Scientist: Which surface of our target, a thioesterase domain-containing protein from Acidaminococcaceae, does this nanobody cover?

Target: MNKTECLQLLKKFEGSTFIEYCGLKLEDADCGWVRASMPVKEEITNPFGFIHGGAIATLIDTTGGIVCWTVGCKVCTLNLSTSFMDNVKVGHTVFAEANVTCKTNHVIFTEVKVFSDTGDILARGNATMYIVGAYDKIPPRW

Starting nanobody: QVQLQESGGGLVQPGGSLRLSCAASGTNFKNNNMGWYRQAPGKERELVASITSSGSTKYAESVEGRFTISRDNVKNTLYLQMNSLKPEDTAMYYCRDHETRSWGQGTQVTVSS

Predicted starting complex, target first:
Amino acid sequence: MNKTECLQLLKKFEGSTFIEYCGLKLEDADCGWVRASMPVKEEITNPFGFIHGGAIATLIDTTGGIVCWTVGCKVCTLNLSTSFMDNVKVGHTVFAEANVTCKTNHVIFTEVKVFSDTGDILARGNATMYIVGAYDKIPPRW
Amino acid sequence: QVQLQESGGGLVQPGGSLRLSCAASGTNFKNNNMGWYRQAPGKERELVASITSSGSTKYAESVEGRFTISRDNVKNTLYLQMNSLKPEDTAMYYCRDHETRSWGQGTQVTVSS
Repeated sequence: MNKTECLQLLKKFEGSTFIEYCGLKLEDADCGWVRASMPVKEEITNPFGFIHGGAIATLIDTTGGIVCWTVGCKVCTLNLSTSFMDNVKVGHTVFAEANVTCKTNHVIFTEVKVFSDTGDILARGNATMYIVGAYDKIPPRW
Repeated sequence: QVQLQESGGGLVQPGGSLRLSCAASGTNFKNNNMGWYRQAPGKERELVASITSSGSTKYAESVEGRFTISRDNVKNTLYLQMNSLKPEDTAMYYCRDHETRSWGQGTQVTVSS
């Protein structure tokens, strides 16, 4: 996708019920790149009031998938690997930046960085995405 | 061992400009989110500006439009261009590596008439 098409993707994005429940929002996109945010709500915390590791993994999986749309591909998750480095409490907002690192005929490799509203790293993820179809007939740029 | 070395602070008149630099070593600078913080006497250290490894920026409301954060991934150096300086910008300015959570020693910026 070019930048204009990626911005249209942001305007048209409608999350699933689960994604809406988590409060994930797309902030910005370009070809092979996406930025998202997710407020740390009580509903997605662990028993100590910190964002649940599963919610961070959801952010990584979702942005790792959406970033593949920006290079013209519908995907499903083949592998998700997450390193948790720190955490934040309810009331903070977490951010993710996802990048396509490699695209083959069948698989897209992505990297995702998750950081706090102050910029401190919280997690890094790698997502391996299996290509299941074309997304909106976008010309390949990769 | 991570080392962050700030420079470029000094005394400047209101309305003036300064450019701060932070040289980073012992860290994977180009892959790390970086930030500038400041601390005035008697106040808590506060975020001034941040920049991700991908170049996305965020600014405190008090400095937006006046300050510009940037990075040089070849020189492993973080910058803060400060324009239209005000007396309330007087503080010790710190570089932070958001991956390693490391701090520099700081550089003093003083804006006085």

Colleague: A patch of strands and adjoining loops, mixing charged and hydrophobic side chains. Numbering is sequential along each chain, with no antibody scheme. Every structure and outcome here is computed, without experimental confirmation.

Scientist: In the first trial, is changing CDR1's asparagine 31 to arginine and asparagine 33 to leucine deleterious to binding?

Colleague: Yes, it is predicted to be. Originally, the binder's Asn31 backbone hydrogen-bonds to target Lys113 and Arg124, and its Asn33 also bonds to that lysine. The variant has no reliable pose. Arginine may be repelled by those positive residues, but neither replacement is isolated.

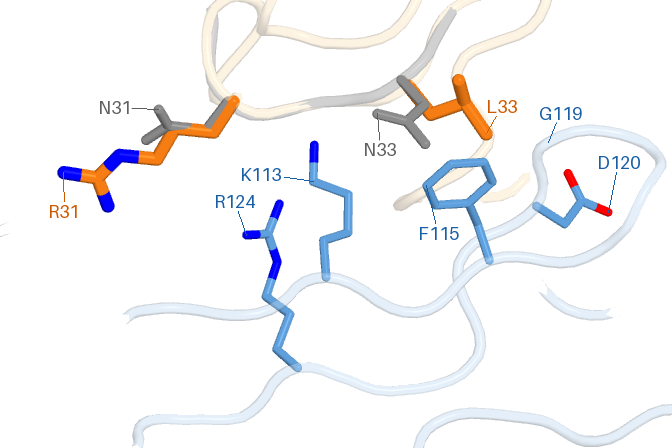
Asparagine 31 to arginine and asparagine 33 to leucine, overlaid on the earlier pose, with old side chains gray, new ones orange, and target residues including Lys113 and Arg124 blue. Throughout, dashed lines are the polar contacts of just the one model drawn; the text goes by what most predictions agree on, which may be fewer bonds.

Scientist: Your verdict on serine 56 to phenylalanine in CDR2: help, hindrance or neither?

Colleague: A predicted help, and this becomes the working design. A hydrogen bond to target Glu97 gives way to packing against target Arg35, whose long side chain plausibly suits a ring. Binder Leu47 also gains contact with target Thr118.

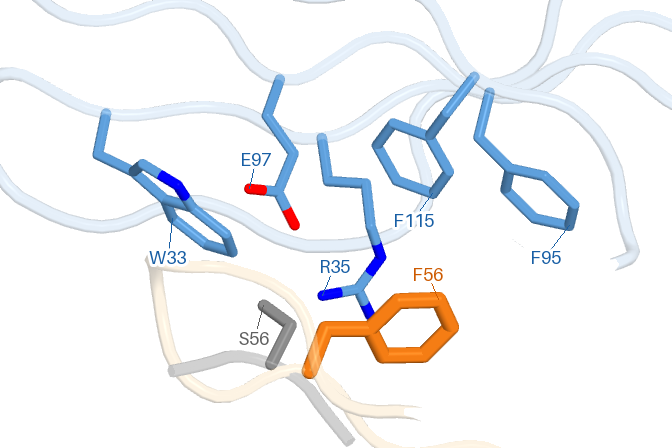
Serine 56 to phenylalanine, with target Arg35, Phe95 and Glu97.

Scientist: How does threonine 52 to valine with phenylalanine 56 to isoleucine rank against the working design?

Colleague: The working design is predicted to bind far more strongly. Its Thr52, in CDR2, hydrogen-bonds to target Glu97 and rests against target Phe115. The variant cannot be placed confidently; losing the hydroxyl, the ring or both could be responsible.

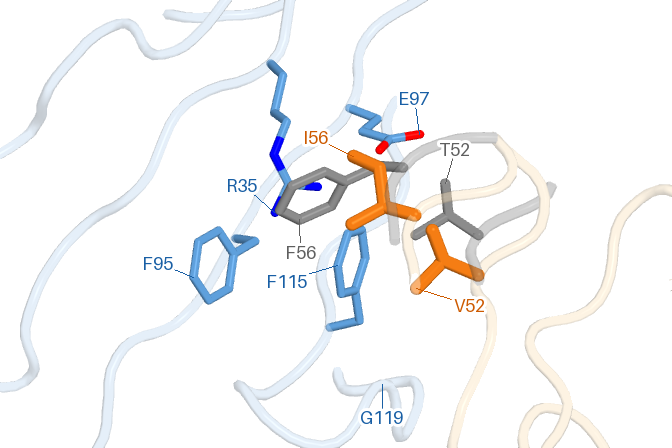
Threonine 52 to valine and phenylalanine 56 to isoleucine, with target Arg35, Glu97 and Phe115.

Scientist: Is asparagine 33 to aspartate deleterious?

Colleague: Yes, severely, in the prediction. The asparagine hydrogen-bonds to target Lys113 and the target's Gly119 backbone, whereas the variant finds no dependable pose. Aspartate might attract the lysine, but it cannot donate a hydrogen bond, which may matter more.

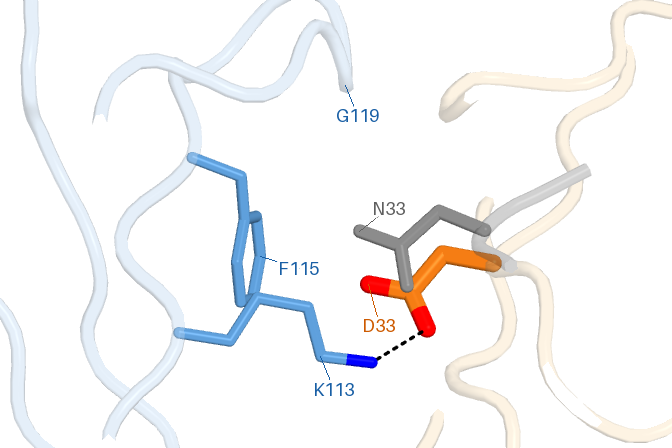
Asparagine 33 to aspartate, with target Lys113 and Gly119.

Scientist: Does asparagine 33 to leucine, with CDR3's histidine 98 to alanine, help or hinder?

Colleague: It is predicted to help, and both replacements carry forward. Leucine trades hydrogen bonds for packing against target Phe115, Gly119 and Ile121, a plausible hydrophobic fit. Alanine gives up histidine's bond to target Asp120 and only grazes the surface. Binder Glu99 gains a salt bridge to target Lys113, while binder Arg101 loses one to target Asp86. Neither replacement can take sole credit.

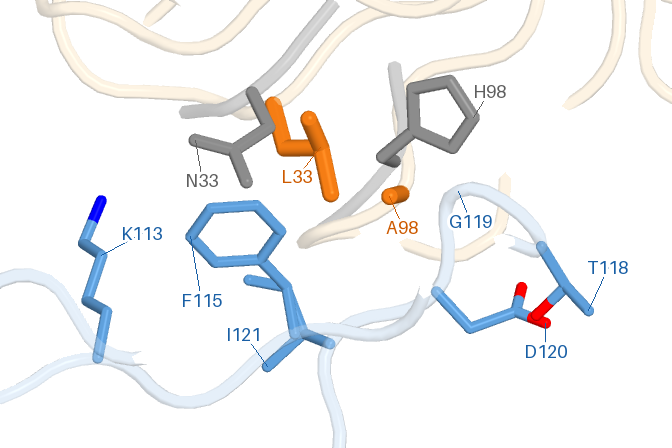
Asparagine 33 to leucine and histidine 98 to alanine, with target Phe115, Asp120 and Ile121.

Scientist: Which is stronger, arginine 96 to tyrosine in CDR3 or the working design?

Colleague: The working design, by a wide computed margin. The salt bridge to target Asp120 becomes a hydrogen bond, suggesting that charge matters here. Binder Arg101 regains its bridge to target Asp86, without making up the difference.

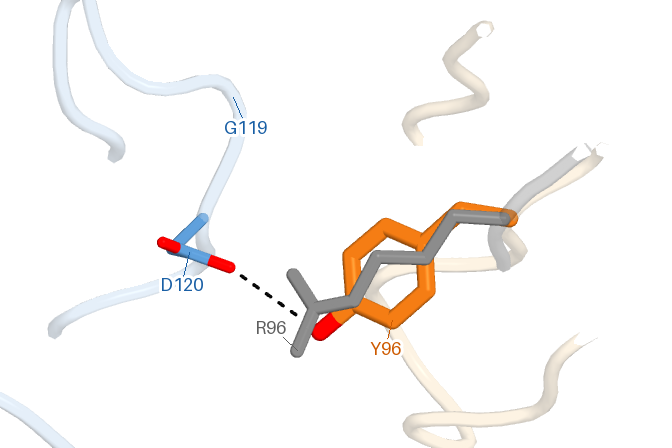
Arginine 96 to tyrosine, with target Gly119 and Asp120.

Scientist: Is alanine 98 to arginine with glutamate 99 to serine harmful?

Colleague: Yes, predicted binding falls sharply. Serine cannot reproduce the glutamate's salt bridges to target Lys113 and Arg124, and arginine may crowd the target loop that alanine skims. Without a trustworthy pose, both explanations remain inferences.

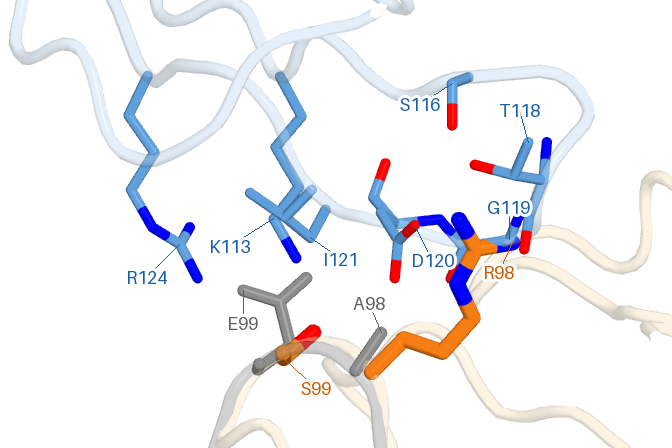
Alanine 98 to arginine and glutamate 99 to serine, overlaid on the earlier pose, with target Lys113, Ile121 and Arg124.

Scientist: Your verdict on arginine 96 to histidine with arginine 101 to serine?

Colleague: A large predicted hindrance, with no convincing pose. These CDR3 arginines supply, respectively, the bridge to target Asp120 and a hydrogen bond to the target's Met85 backbone. Shorter, largely uncharged side chains probably struggle to replace them.

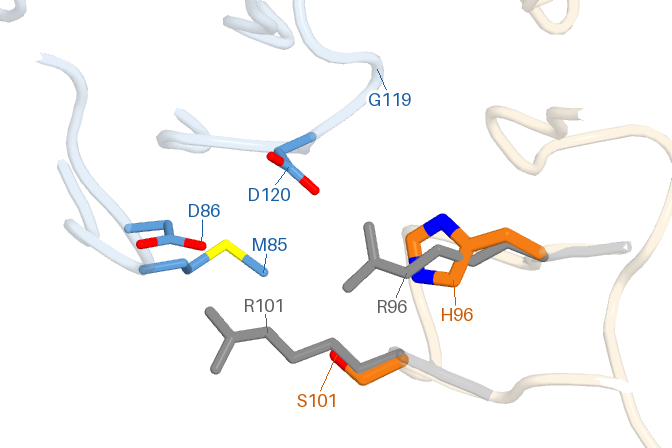
Arginine 96 to histidine and arginine 101 to serine, overlaid on the earlier pose, with target Met85 and Asp120.

Scientist: Rank asparagine 31 to valine plus phenylalanine 56 to isoleucine against the working design.

Colleague: The variant is modelled as far weaker, its placement uncertain. Binder Asn31 bonds to target Lys113 through its backbone, which valine could in principle preserve. Binder Phe56 now lies against target Arg35, Phe95 and Phe115, and isoleucine may cover them poorly, though either replacement could contribute.

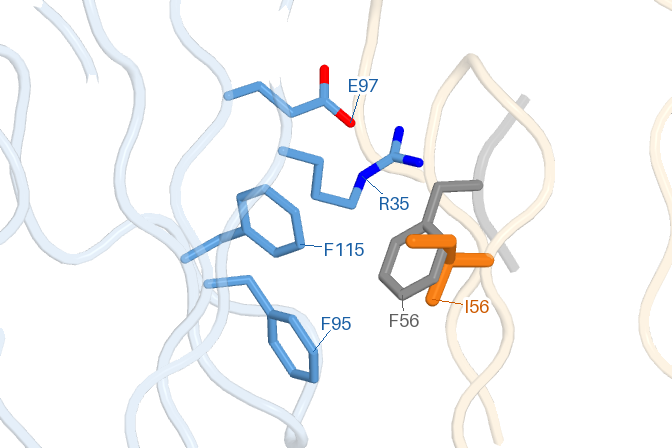
Phenylalanine 56 to isoleucine, with target Arg35, Phe95 and Phe115.

Scientist: Is leucine 33 to proline with glutamate 99 to aspartate deleterious?

Colleague: Yes, strongly, by prediction, and no clear pose emerges. Proline could distort CDR1 and sacrifice leucine's packing. Aspartate keeps the charge that pairs with target Lys113 and Arg124, with less reach. This trial cannot separate the two.

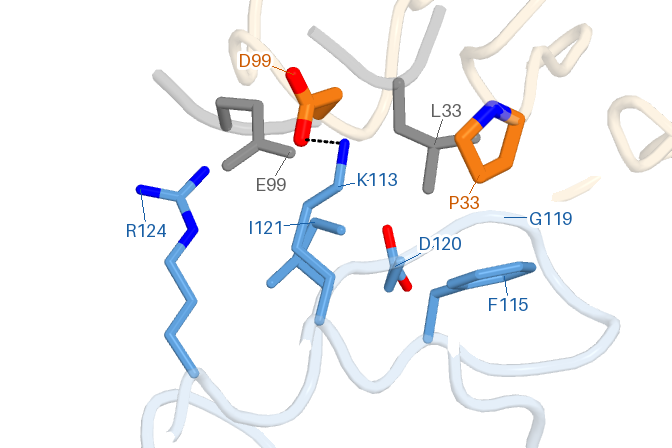
Leucine 33 to proline and glutamate 99 to aspartate, with target Lys113, Phe115 and Arg124.

Scientist: Phenylalanine 56 to threonine with alanine 98 to histidine: help, hindrance or neither?

Colleague: A major computed hindrance, leaving the pose unresolved. Threonine probably cannot span the ring's patch on the target. Histidine is accommodated in earlier designs, but might fit less well alongside binder Leu33.

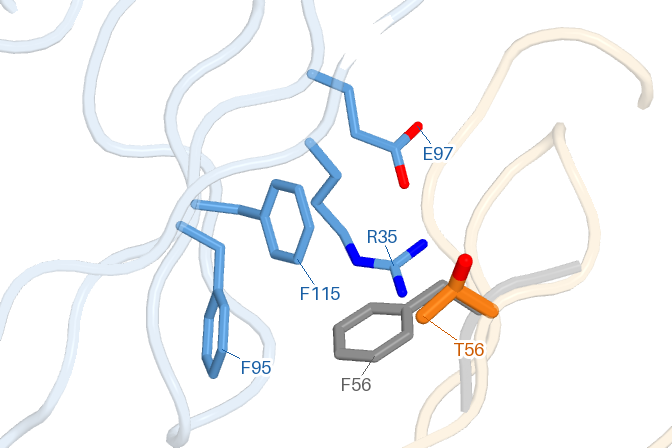
Phenylalanine 56 to threonine, overlaid on the earlier pose, with target Arg35, Phe95 and Phe115.

Scientist: How does lysine 58 to isoleucine in CDR2 rank?

Colleague: The variant is predicted to be stronger and becomes the working design. Isoleucine keeps lysine's contact with target Phe95 and adds target Phe115 and Asp117. A branched, uncharged side chain probably suits those rings better.

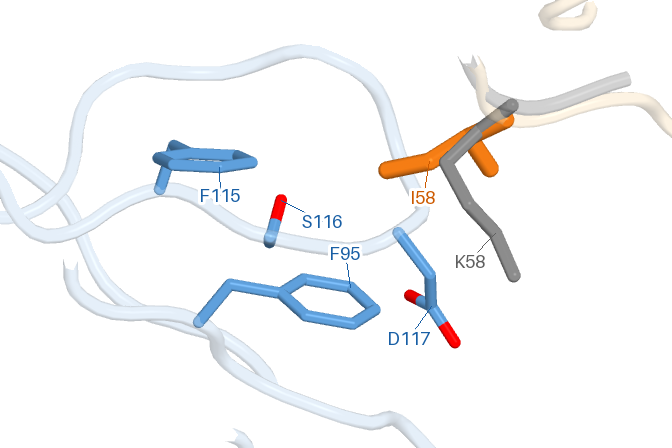
Lysine 58 to isoleucine, with target Phe95, Phe115 and Asp117.

Scientist: Is arginine 96 to glutamate deleterious?

Colleague: Yes, the predicted loss is large, with no credible pose. Reversing the charge probably turns attraction to target Asp120 into repulsion, consistent with the other losses at this position.

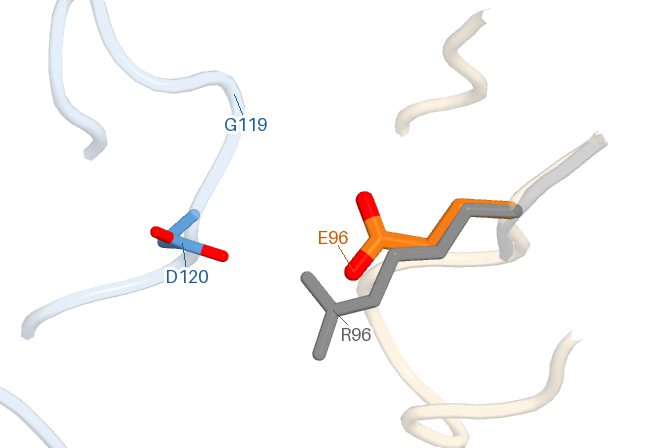
Arginine 96 to glutamate, overlaid on the earlier pose, with target Gly119 and Asp120.

Scientist: Your verdict on phenylalanine 56 to alanine?

Colleague: A substantial hindrance, as modelled. Alanine still touches target Arg35 but loses target Phe95 and Phe115. This lone replacement suggests that covering those aromatic residues is much of the ring's value.

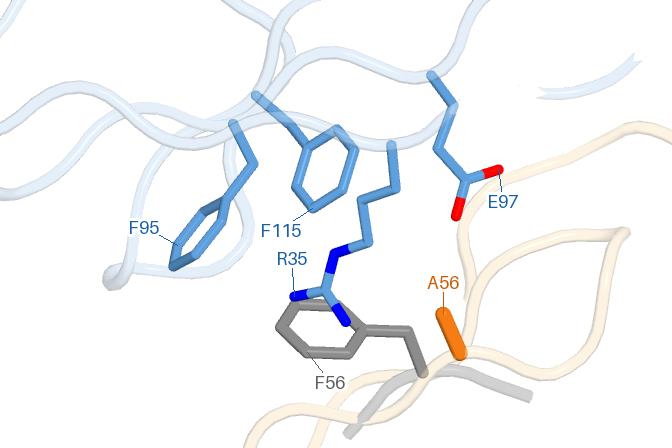
Phenylalanine 56 to alanine, with target Arg35, Phe95 and Phe115.

Scientist: Rank leucine 33 to asparagine plus glutamate 99 to aspartate against the working design.

Colleague: The variant appears stronger in the prediction, and both replacements stay. Aspartate retains the bridges to target Lys113 and Arg124. Asparagine keeps only target Ile121 among leucine's partners, and binder Leu47 and Ile58 lose some packing, so the contacts don't explain the gain. The result does point toward proline as the problem in the earlier pairing with aspartate.

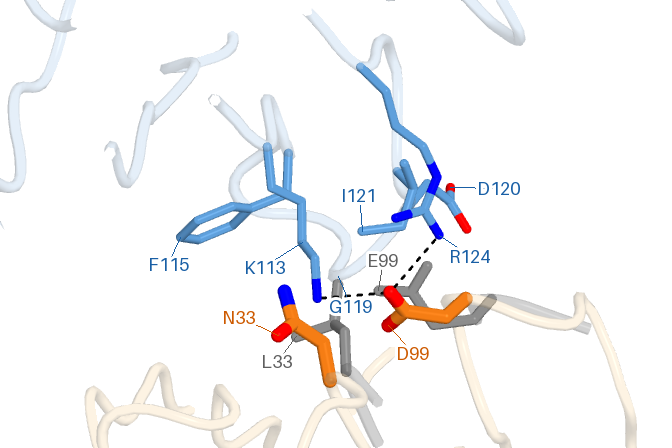
Leucine 33 to asparagine and glutamate 99 to aspartate, with target Lys113, Ile121 and Arg124.

Scientist: Which design is best overall?

Colleague: That one, with a confidently modelled interface and far better predicted binding than the start. It carries Phe56, Ile58, Ala98 and Asp99, with Asn33 restored.

Final nanobody: QVQLQESGGGLVQPGGSLRLSCAASGTNFKNNNMGWYRQAPGKERELVASITSSGFTIYAESVEGRFTISRDNVKNTLYLQMNSLKPEDTAMYYCRDADTRSWGQGTQVTVSS

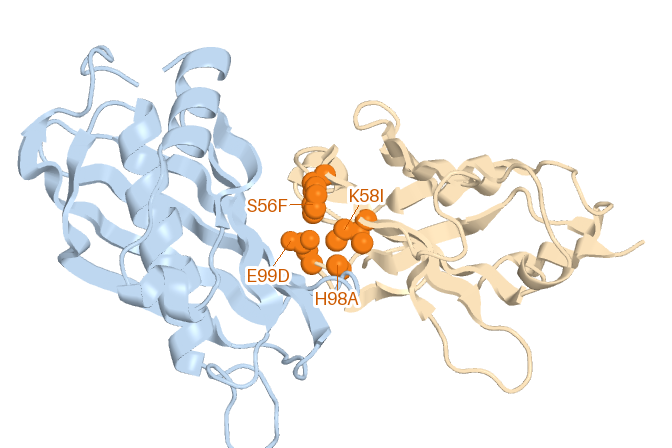
The final complex, with the target pale blue, the binder pale orange, and side chains differing from the start as orange spheres.

Scientist: So what does this target want from a binder?

Colleague: The predictions favor hydrophobic packing from CDR2: an aromatic ring at binder position 56 against target Arg35, Phe95 and Phe115, with isoleucine nearby at 58. In CDR3 they favor matched charges: arginine at 96 for target Asp120, and an acid at 99 for target Lys113 and Arg124. Binder Thr52 and Ser54 offer hydroxyls to target Glu97, though neither is tested alone.

Binder position 33 accepts asparagine or leucine, and the best designs keep 98 small. The predictions argue against removing the ring at 56, losing the positive charge at 96, or placing aspartate, and probably proline, at 33.